Mutating a minibinder against a bacterial ferredoxin-type protein

The binder covers a largely hydrophobic surface of helices and loops, edged with polar residues, on a bacterial 4Fe-4S ferredoxin-type domain-containing protein. Every structure and outcome here is computed, not measured.

Target sequence: MIELIVADRCTGCGKCIEVCPNDVFAGFEGDQPTIARRGDCHTCFLCELYCPVDAIYVSPLADREPGLTEASIVASGFLGHFARANGWRAGRPLREPARPAAPTNAA

Starting binder, 81 residues: SPHHKAGLGRIFMLGVMEGIENGLMPSVRDVQSFEVSDEFVALTRRKVREVFNMDVSDDDVRQAWEKHKNSGSLQKFLELQ

Backbone model:
Amino acid sequence: MIELIVADRCTGCGKCIEVCPNDVFAGFEGDQPTIARRGDCHTCFLCELYCPVDAIYVSPLADREPGLTEASIVASGFLGHFARANGWRAGRPLREPARPAAPTNAA
Amino acid sequence: SPHHKAGLGRIFMLGVMEGIENGLMPSVRDVQSFEVSDEFVALTRRKVREVFNMDVSDDDVRQAWEKHKNSGSLQKFLELQ
């Protein structure tokens, strides 16, 4: 589930608010989005995928990951790991896969 | 918490991304009619192990699909493509 937004990385662009289908992120506390409804997170990773600065960590667990801190995640190298593992960088795919649907039948 | 298992939404999203990458799932319009094959399940399980170092069952993949194939997460992802 969604764990944290790294304050020193977040630019306040609001992309996570835009892409979240469950309204997990609210407006701004100061210049940055907040995790207002953590319990509504379905662990879809859209916020992490589309974050252009890799400020968001979503845990693979269905519940809270114990012992997490901002410092530990920054040091771990896990910021943006899901995105990189799927060929994304800076909120965009690194390659254009052949998946712009080749229509299987032009009927 | 005793609930240290992979979230179903994550399994679903990896399956969608892997299925598109391998030409098994060409578009959002095909997701709701897509027949989940043993090949798709095996690819999804392998990807979950590779990305998250977690083992999930065939049933976990099938349940993730049934739960999320009509979800807002898939719709949003395909709108943002």
């Amino acid at each position: 589930m969604i764990e944290l937004i790294v304050a020193d990385r977040c630019t306040g662009c609001g992309k996570c608010i835009e892409v979240c289908p469950n309204d997990v992120f609210a407006g701004f506390e100061g210049d940055q989005p907040t995790i207002a409804r953590r319990g509504d997170c379905h662990t879809c990773f859209l916020c992490e995928l589309y974050c252009p600065v890799d400020a968001i960590y979503v845990s693979p667990l269905a519940d809270r990951e114990p012992g997490l801190t901002e410092a530990s995640i920054v040091a771990s190298g896990f910021l943006g790991h899901f995105a990189r593992a799927n060929g994304w960088r800076a909120g965009r795919p690194l390659r254009e896969p052949a998946r712009p649907a080749a229509p299987t039948n032009a009927a | 918490s005793p609930h240290h298992k992979a979230g179903l939404g994550r399994i679903f999203m990896l399956g969608v991304m892997e299925g598109i990458e391998n030409g098994l799932m060409p578009s959002v319009r095909d997701v709701q009619s897509f027949e989940v094959s043993d090949e798709f399940v095996a690819l999804t399980r392998r990807k979950v192990r590779e990305v998250f170092n977690m083992d999930v069952s065939d049933d976990d993949v099938r349940q993730a699909w049934e739960k999320h194939k009509n979800s807002g997460s898939l719709q949003k992802f395909l709108e943002l493509q």

Each variant mutates the best design so far and is compared with it. Mutations carry forward only where stated.

1. Q: Binder Glu21, in helix 1, forms a salt bridge with target Arg95. Does glutamate 21 to arginine improve, impair or maintain binding? A: It improves predicted binding and carries forward. Arg21 finds no lasting partner, but the binder shifts and its His68 meets target His42. These contacts do not clearly explain the gain.

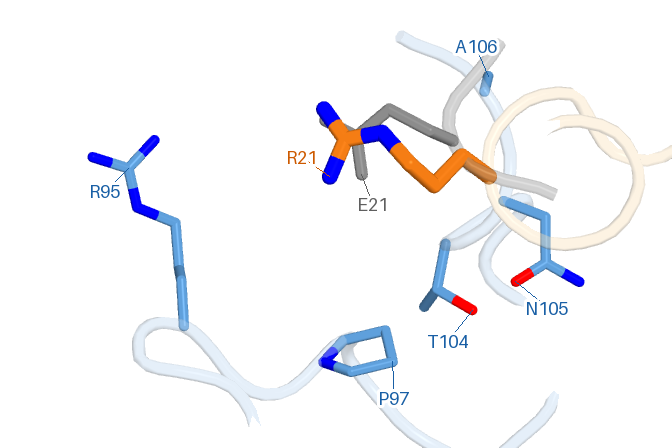
Glutamate 21 (gray) to arginine (orange), with target residues including Arg95 and Pro97 in blue. The close-ups each come from a single predicted structure, whose polar contacts are dashed; some don't hold up in repeat predictions, and the text doesn't count them.

2. Q: Binder Phe77, in helix 5, rests against target Leu46, Tyr50 and Trp88. Does phenylalanine 77 to methionine tighten the grip? A: No, the modelled grip loosens. Met77 keeps only Leu46, and binder Gln81 loses its hydrogen bond to target Tyr50. An aromatic ring probably fills this hydrophobic patch better than a flexible chain.

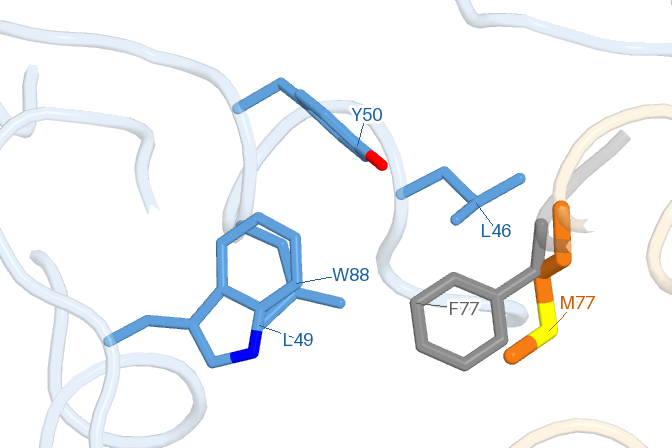
Phenylalanine 77 to methionine, with target Leu46, Tyr50 and Trp88.

3. Q: Binder Arg21 has no stable contact, while Leu80, in helix 5, touches target Val19 and Tyr50. Evaluate arginine 21 to threonine plus leucine 80 to tryptophan: better, worse or equivalent? A: A worse binder, by prediction. Thr21 grazes target Ala98, Trp80 adds target Lys15 and Glu18, and the binder moves. The bulky ring may displace it, though neither mutation is isolated.

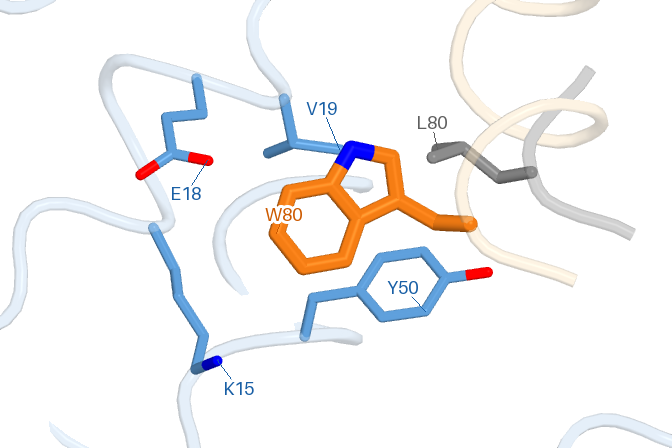
Leucine 80 to tryptophan, with target Lys15, Glu18, Val19 and Tyr50.

4. Q: Binder Leu14 (helix 1) touches target Phe82, and binder His68 (helix 4) touches target His42. Do leucine 14 to phenylalanine and histidine 68 to arginine leave affinity intact? A: No, computed affinity drops. Phe14 adds target Asn86 and Arg68 hydrogen-bonds to His42, but the binder shifts, losing its Lys47 bond to target Ala85 and its Phe52 contact with target Phe45. Either larger side chain could be responsible.

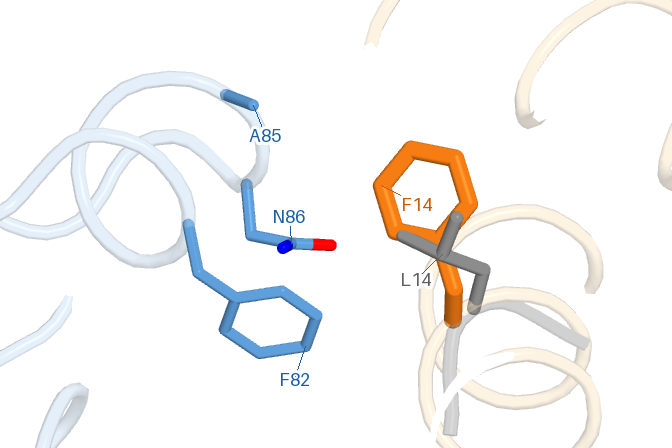
Leucine 14 to phenylalanine, with target Phe82, Ala85 and Asn86.

5. Q: Binder Asn22 (helix 1) has no regular partner; Lys76 (helix 5) lies against target Val19 and Leu46 and hydrogen-bonds to the target's Glu18 backbone. Would asparagine 22 to serine plus lysine 76 to tyrosine outcompete the best design so far? A: No, it is predicted to lose badly. The binder cannot be placed reliably. Losing lysine's combined packing and bonding is a plausible but unproven cause.

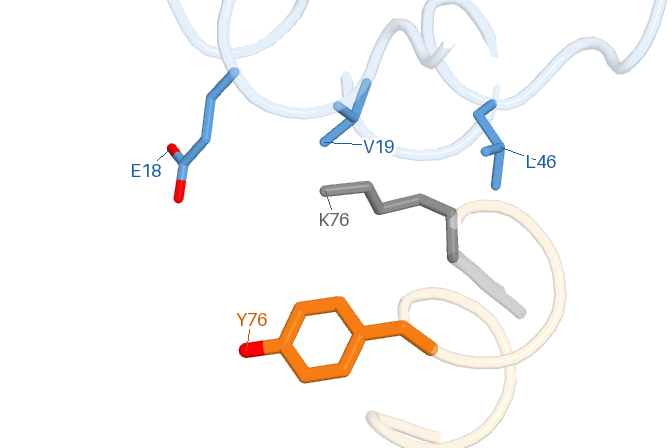
Lysine 76 to tyrosine, with target Glu18, Val19 and Leu46.

6. Q: Binder Gly9 (helix 1) skims target His42, Thr43 and Cys44; binder Ser71, in a loop, skims target Asn22 and His42. Does glycine 9 to leucine plus serine 71 to leucine hurt binding? A: Yes, predicted binding suffers greatly. No dependable arrangement emerges, and either leucine might crowd the target's His42 loop.

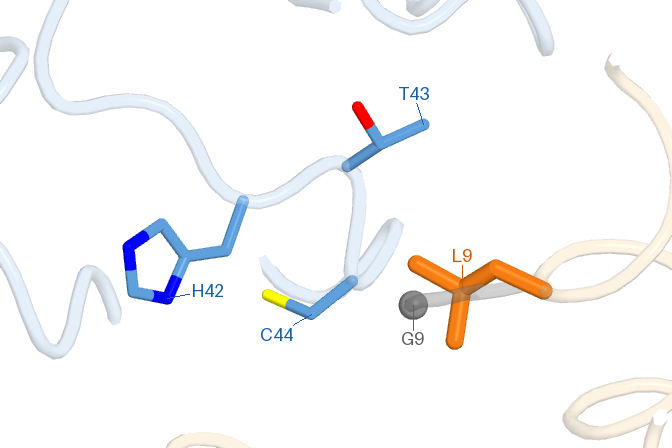
Glycine 9 to leucine, with target His42, Thr43 and Cys44.

7. Q: Binder Gly9 lightly touches that same loop. Does glycine 9 to tyrosine alone improve, impair or maintain binding? A: It impairs modelled binding. Tyr9 presses on target His42 and Cys44, the binder shifts, and its Arg10 loses its hold on target Thr43, Phe45 and Pro60. Glycine probably permits a close approach that large side chains prevent.

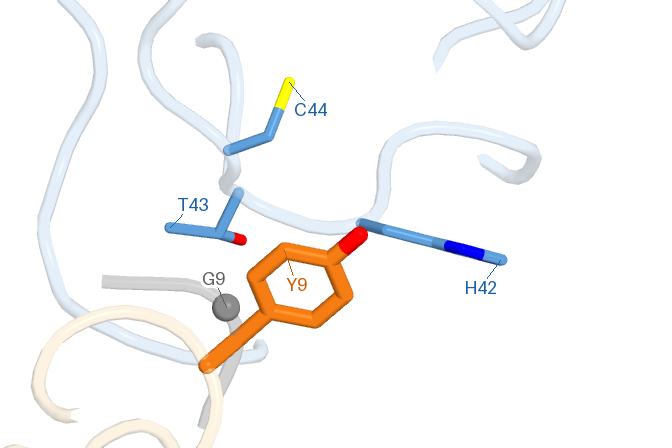
Glycine 9 to tyrosine, with target His42, Thr43 and Cys44.

8. Q: The binder's terminal Gln81 hydrogen-bonds to target Tyr50. Does glutamine 81 to isoleucine give a tighter hold? A: No, the predicted hold is far weaker, with no trustworthy placement. Isoleucine's side chain cannot hydrogen-bond, but that hardly explains so large a drop.

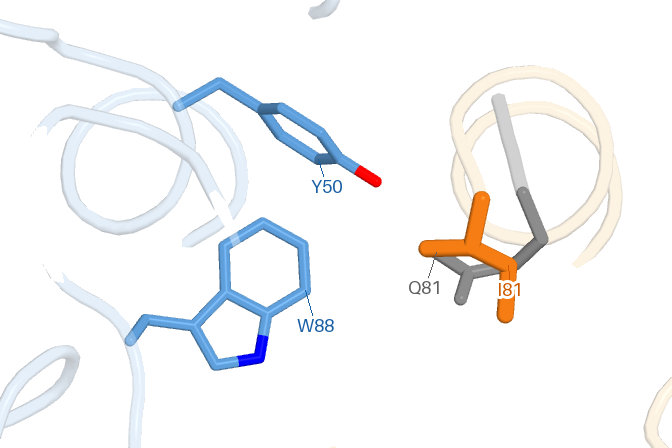
Glutamine 81 to isoleucine, with target Tyr50 and Trp88.

9. Q: Binder Ala6, in a loop, grazes target Pro60 and Ala62. Binder Arg10 (helix 1) touches target Phe45 and Pro60 and hydrogen-bonds to the target backbone at Thr43 and Pro60. Evaluate alanine 6 to valine plus arginine 10 to alanine: better, worse or equivalent? A: A far better binder, by prediction; both carry forward. Ala10 keeps Phe45 and the Thr43 backbone bond. The binder resettles, its Val6 brushing target Leu61 and its His4 packing there. Removing a charge from a hydrophobic patch may help, but neither mutation can take sole credit.

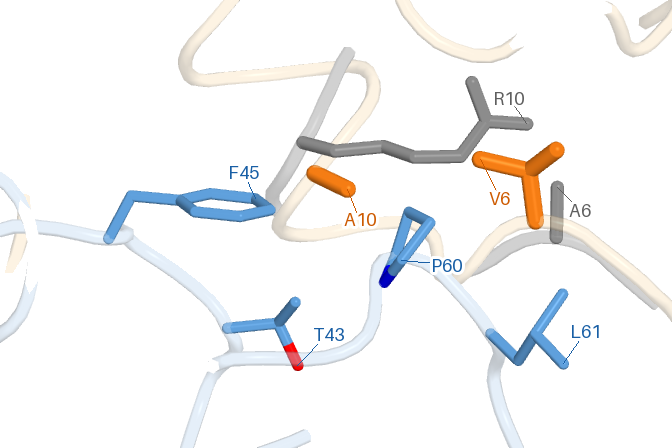
Arginine 10 to alanine and alanine 6 to valine, with target Thr43, Phe45, Pro60 and Leu61.

10. Q: Binder Met25, in a loop, makes no lasting target contact. Would methionine 25 to aspartate outcompete the best design so far? A: Plausibly not; they are predicted to be evenly matched. Asp25 also lacks a partner, so its charge probably matters little.

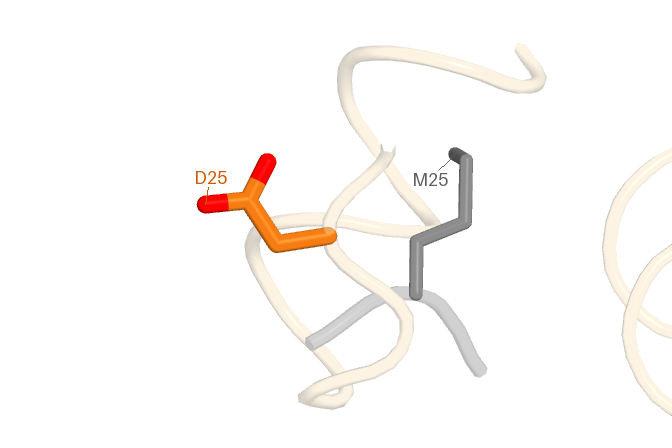
Methionine 25 to aspartate, with no target residue near enough to draw.

11. Q: Binder Ser73, in helix 5, sits against target Cys44. Does serine 73 to isoleucine hurt binding? A: No, it is predicted to help, and it carries forward. Ile73 keeps that contact, and binder Lys76 gains target Pro21. A larger nonpolar side chain likely covers the cysteine better than a hydroxyl does.

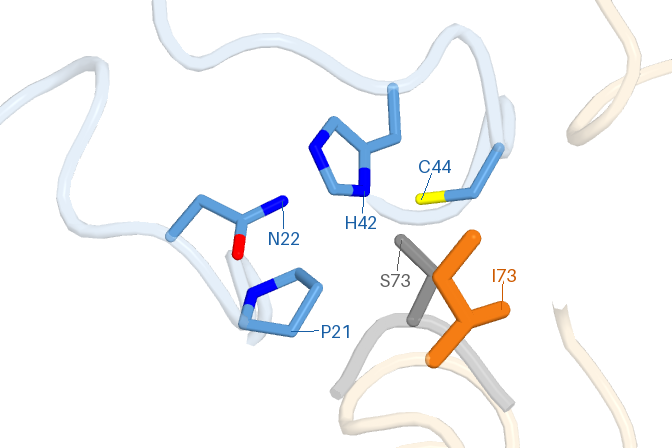
Serine 73 to isoleucine, with target Pro21, Asn22, His42 and Cys44.

12. Q: Binder Asn22 has no consistent target partner. Does asparagine 22 to glutamine improve, impair or maintain binding? A: It maintains computed binding. Gln22 finds no partner either, so the longer amide seemingly adds nothing.

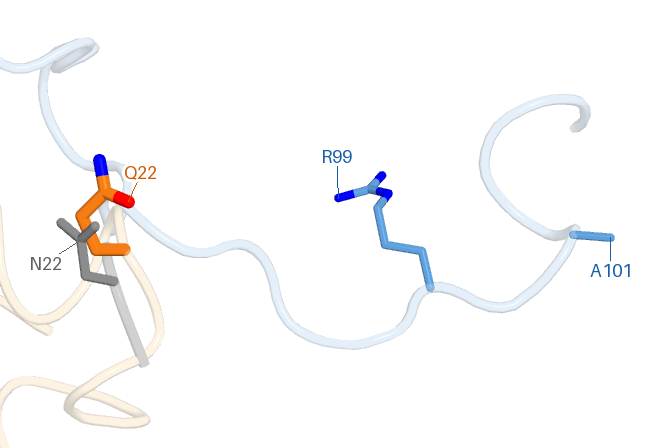
Asparagine 22 to glutamine, with target Arg99 and Ala101.

13. Q: Binder Lys5, in a loop, shares a backbone hydrogen bond with target Ala62; binder Phe77 touches target Leu46 and Trp88. Does lysine 5 to glycine plus phenylalanine 77 to tyrosine tighten the grip? A: No, the modelled grip stays similar. Gly5 loses the bond and Tyr77 keeps only Leu46, while binder Gln81 bonds to target Tyr50 again. Retaining an aromatic ring may be why this fares better than methionine.

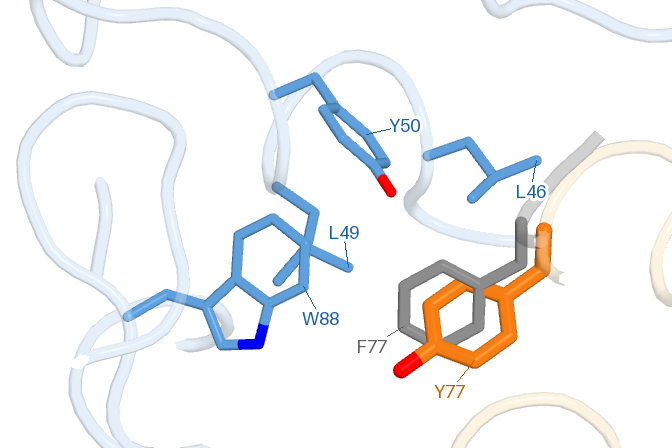
Phenylalanine 77 to tyrosine, with target Leu46, Tyr50 and Trp88.

14. Q: Binder Lys47, in helix 3, hydrogen-bonds to the backbone of target Ala85. Evaluate lysine 47 to alanine: better, worse or equivalent? A: Equivalent, by prediction. Ala47 merely brushes target Arg99. The lost bond apparently contributes little, perhaps because water can replace it.

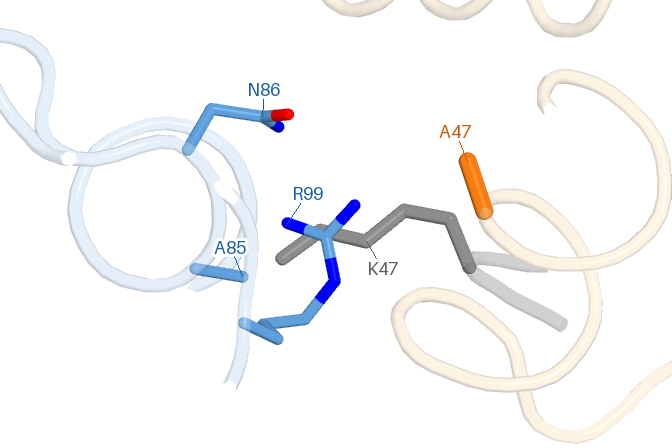
Lysine 47 to alanine, with target Ala85, Asn86 and Arg99.

15. Q: Binder Val6 skims target Pro60, Leu61 and Ala62; binder Ile20 (helix 1) touches target Leu94. Do valine 6 to tryptophan and isoleucine 20 to leucine leave affinity intact? A: Yes, expected affinity is intact. Trp6 settles on Leu61, while Leu20 lets go of Leu94. The gains and losses may cancel.

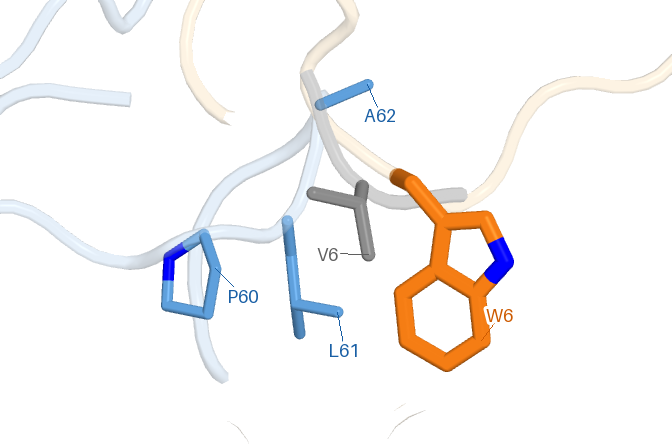
Valine 6 to tryptophan, with target Pro60, Leu61 and Ala62.

16. Q: Binder Ala10 touches target Phe45 and shares a backbone bond with target Thr43. Would alanine 10 to leucine outcompete the best design so far? A: Plausibly not; the prediction is a tie. Leu10 keeps both contacts and adds target Pro60 and Phe82. A larger nonpolar residue fits, suggesting that smallness is not essential here.

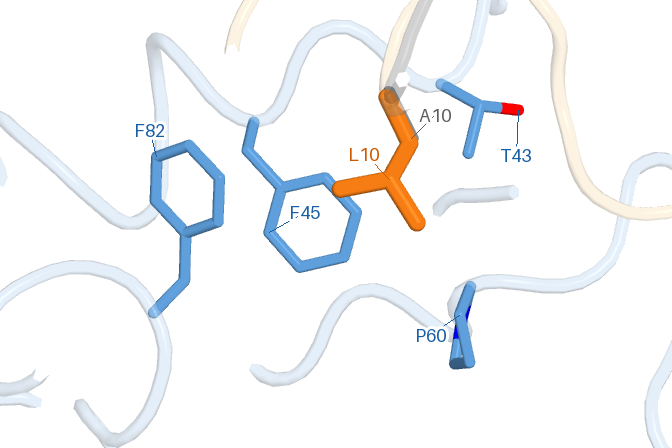
Alanine 10 to leucine, with target Thr43, Phe45, Pro60 and Phe82.

17. Q: Binder Leu14 meets target Phe82, and binder Leu80 meets target Val19 and Tyr50. Does leucine 14 to valine plus leucine 80 to glutamine hurt binding? A: No, the computed effect is essentially neutral. Both keep their partners, and Gln80 adds hydrogen bonds to target Lys15 and Glu18. This partly polar edge seems to accept either chemistry.

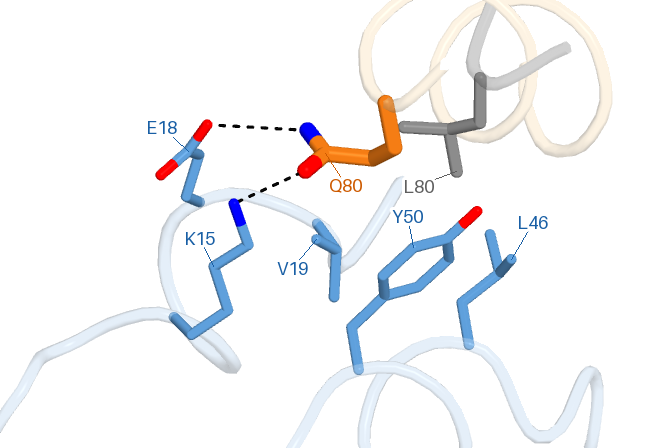
Leucine 80 to glutamine, with target Lys15, Glu18, Val19 and Tyr50.

18. Q: Binder Val6 only brushes target Pro60, Leu61 and Ala62. Does valine 6 to isoleucine improve, impair or maintain binding? A: It maintains predicted binding. Ile6 rests on Pro60, but one extra carbon probably buries too little surface to matter.

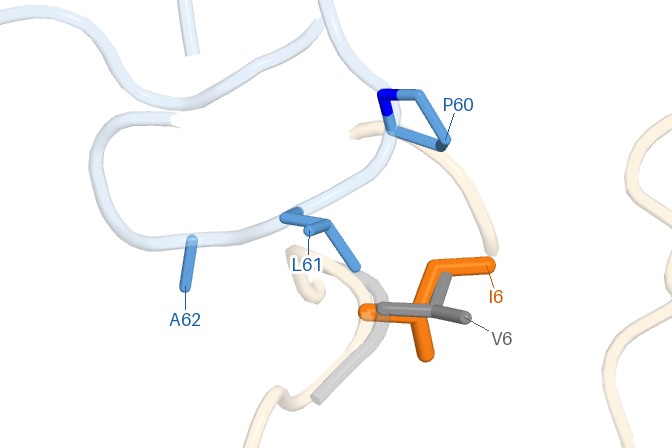
Valine 6 to isoleucine, with target Pro60, Leu61 and Ala62.

The best design overall is variant 11, carrying Val6, Ala10, Arg21 and Ile73. It is predicted to bind far better than the start, with a confidently modelled interface.

Its sequence: SPHHKVGLGAIFMLGVMEGIRNGLMPSVRDVQSFEVSDEFVALTRRKVREVFNMDVSDDDVRQAWEKHKNSGILQKFLELQ

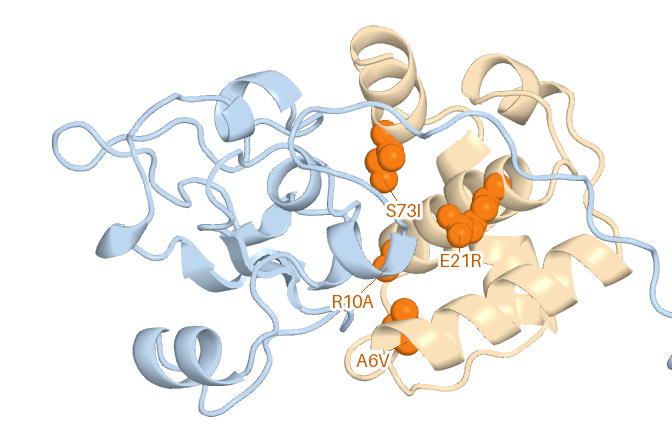
The final complex, with the target pale blue, the binder pale orange and side chains that differ from the start as orange spheres.

The predictions favor a binder whose backbone lies close to the target's loops, with binder positions 5, 7, 9 and 10 hydrogen-bonding to target Ala62, Pro60, His42 and Thr43, respectively. Glycine suits position 9, alanine or leucine suits 10, and several hydrophobic residues suit 6. Around this, binder Met13, Leu14, Met17 and Phe52 cover the hydrophobic surface that includes target Phe45, Leu46, Phe82 and Trp88.

In the binder's helix 5, the predictions favor isoleucine at 73, an aromatic ring at 77, leucine or glutamine at 80 and, less certainly, lysine at 76. They also prefer binder Arg21 and Gln81, for unclear reasons, while positions 22, 25 and 47 each tolerate a substitution. They argue against bulk at 9, methionine at 77 and isoleucine at 81 and, on the evidence of paired mutations only, against arginine at 10 and large aromatic rings at 14, 76 and 80.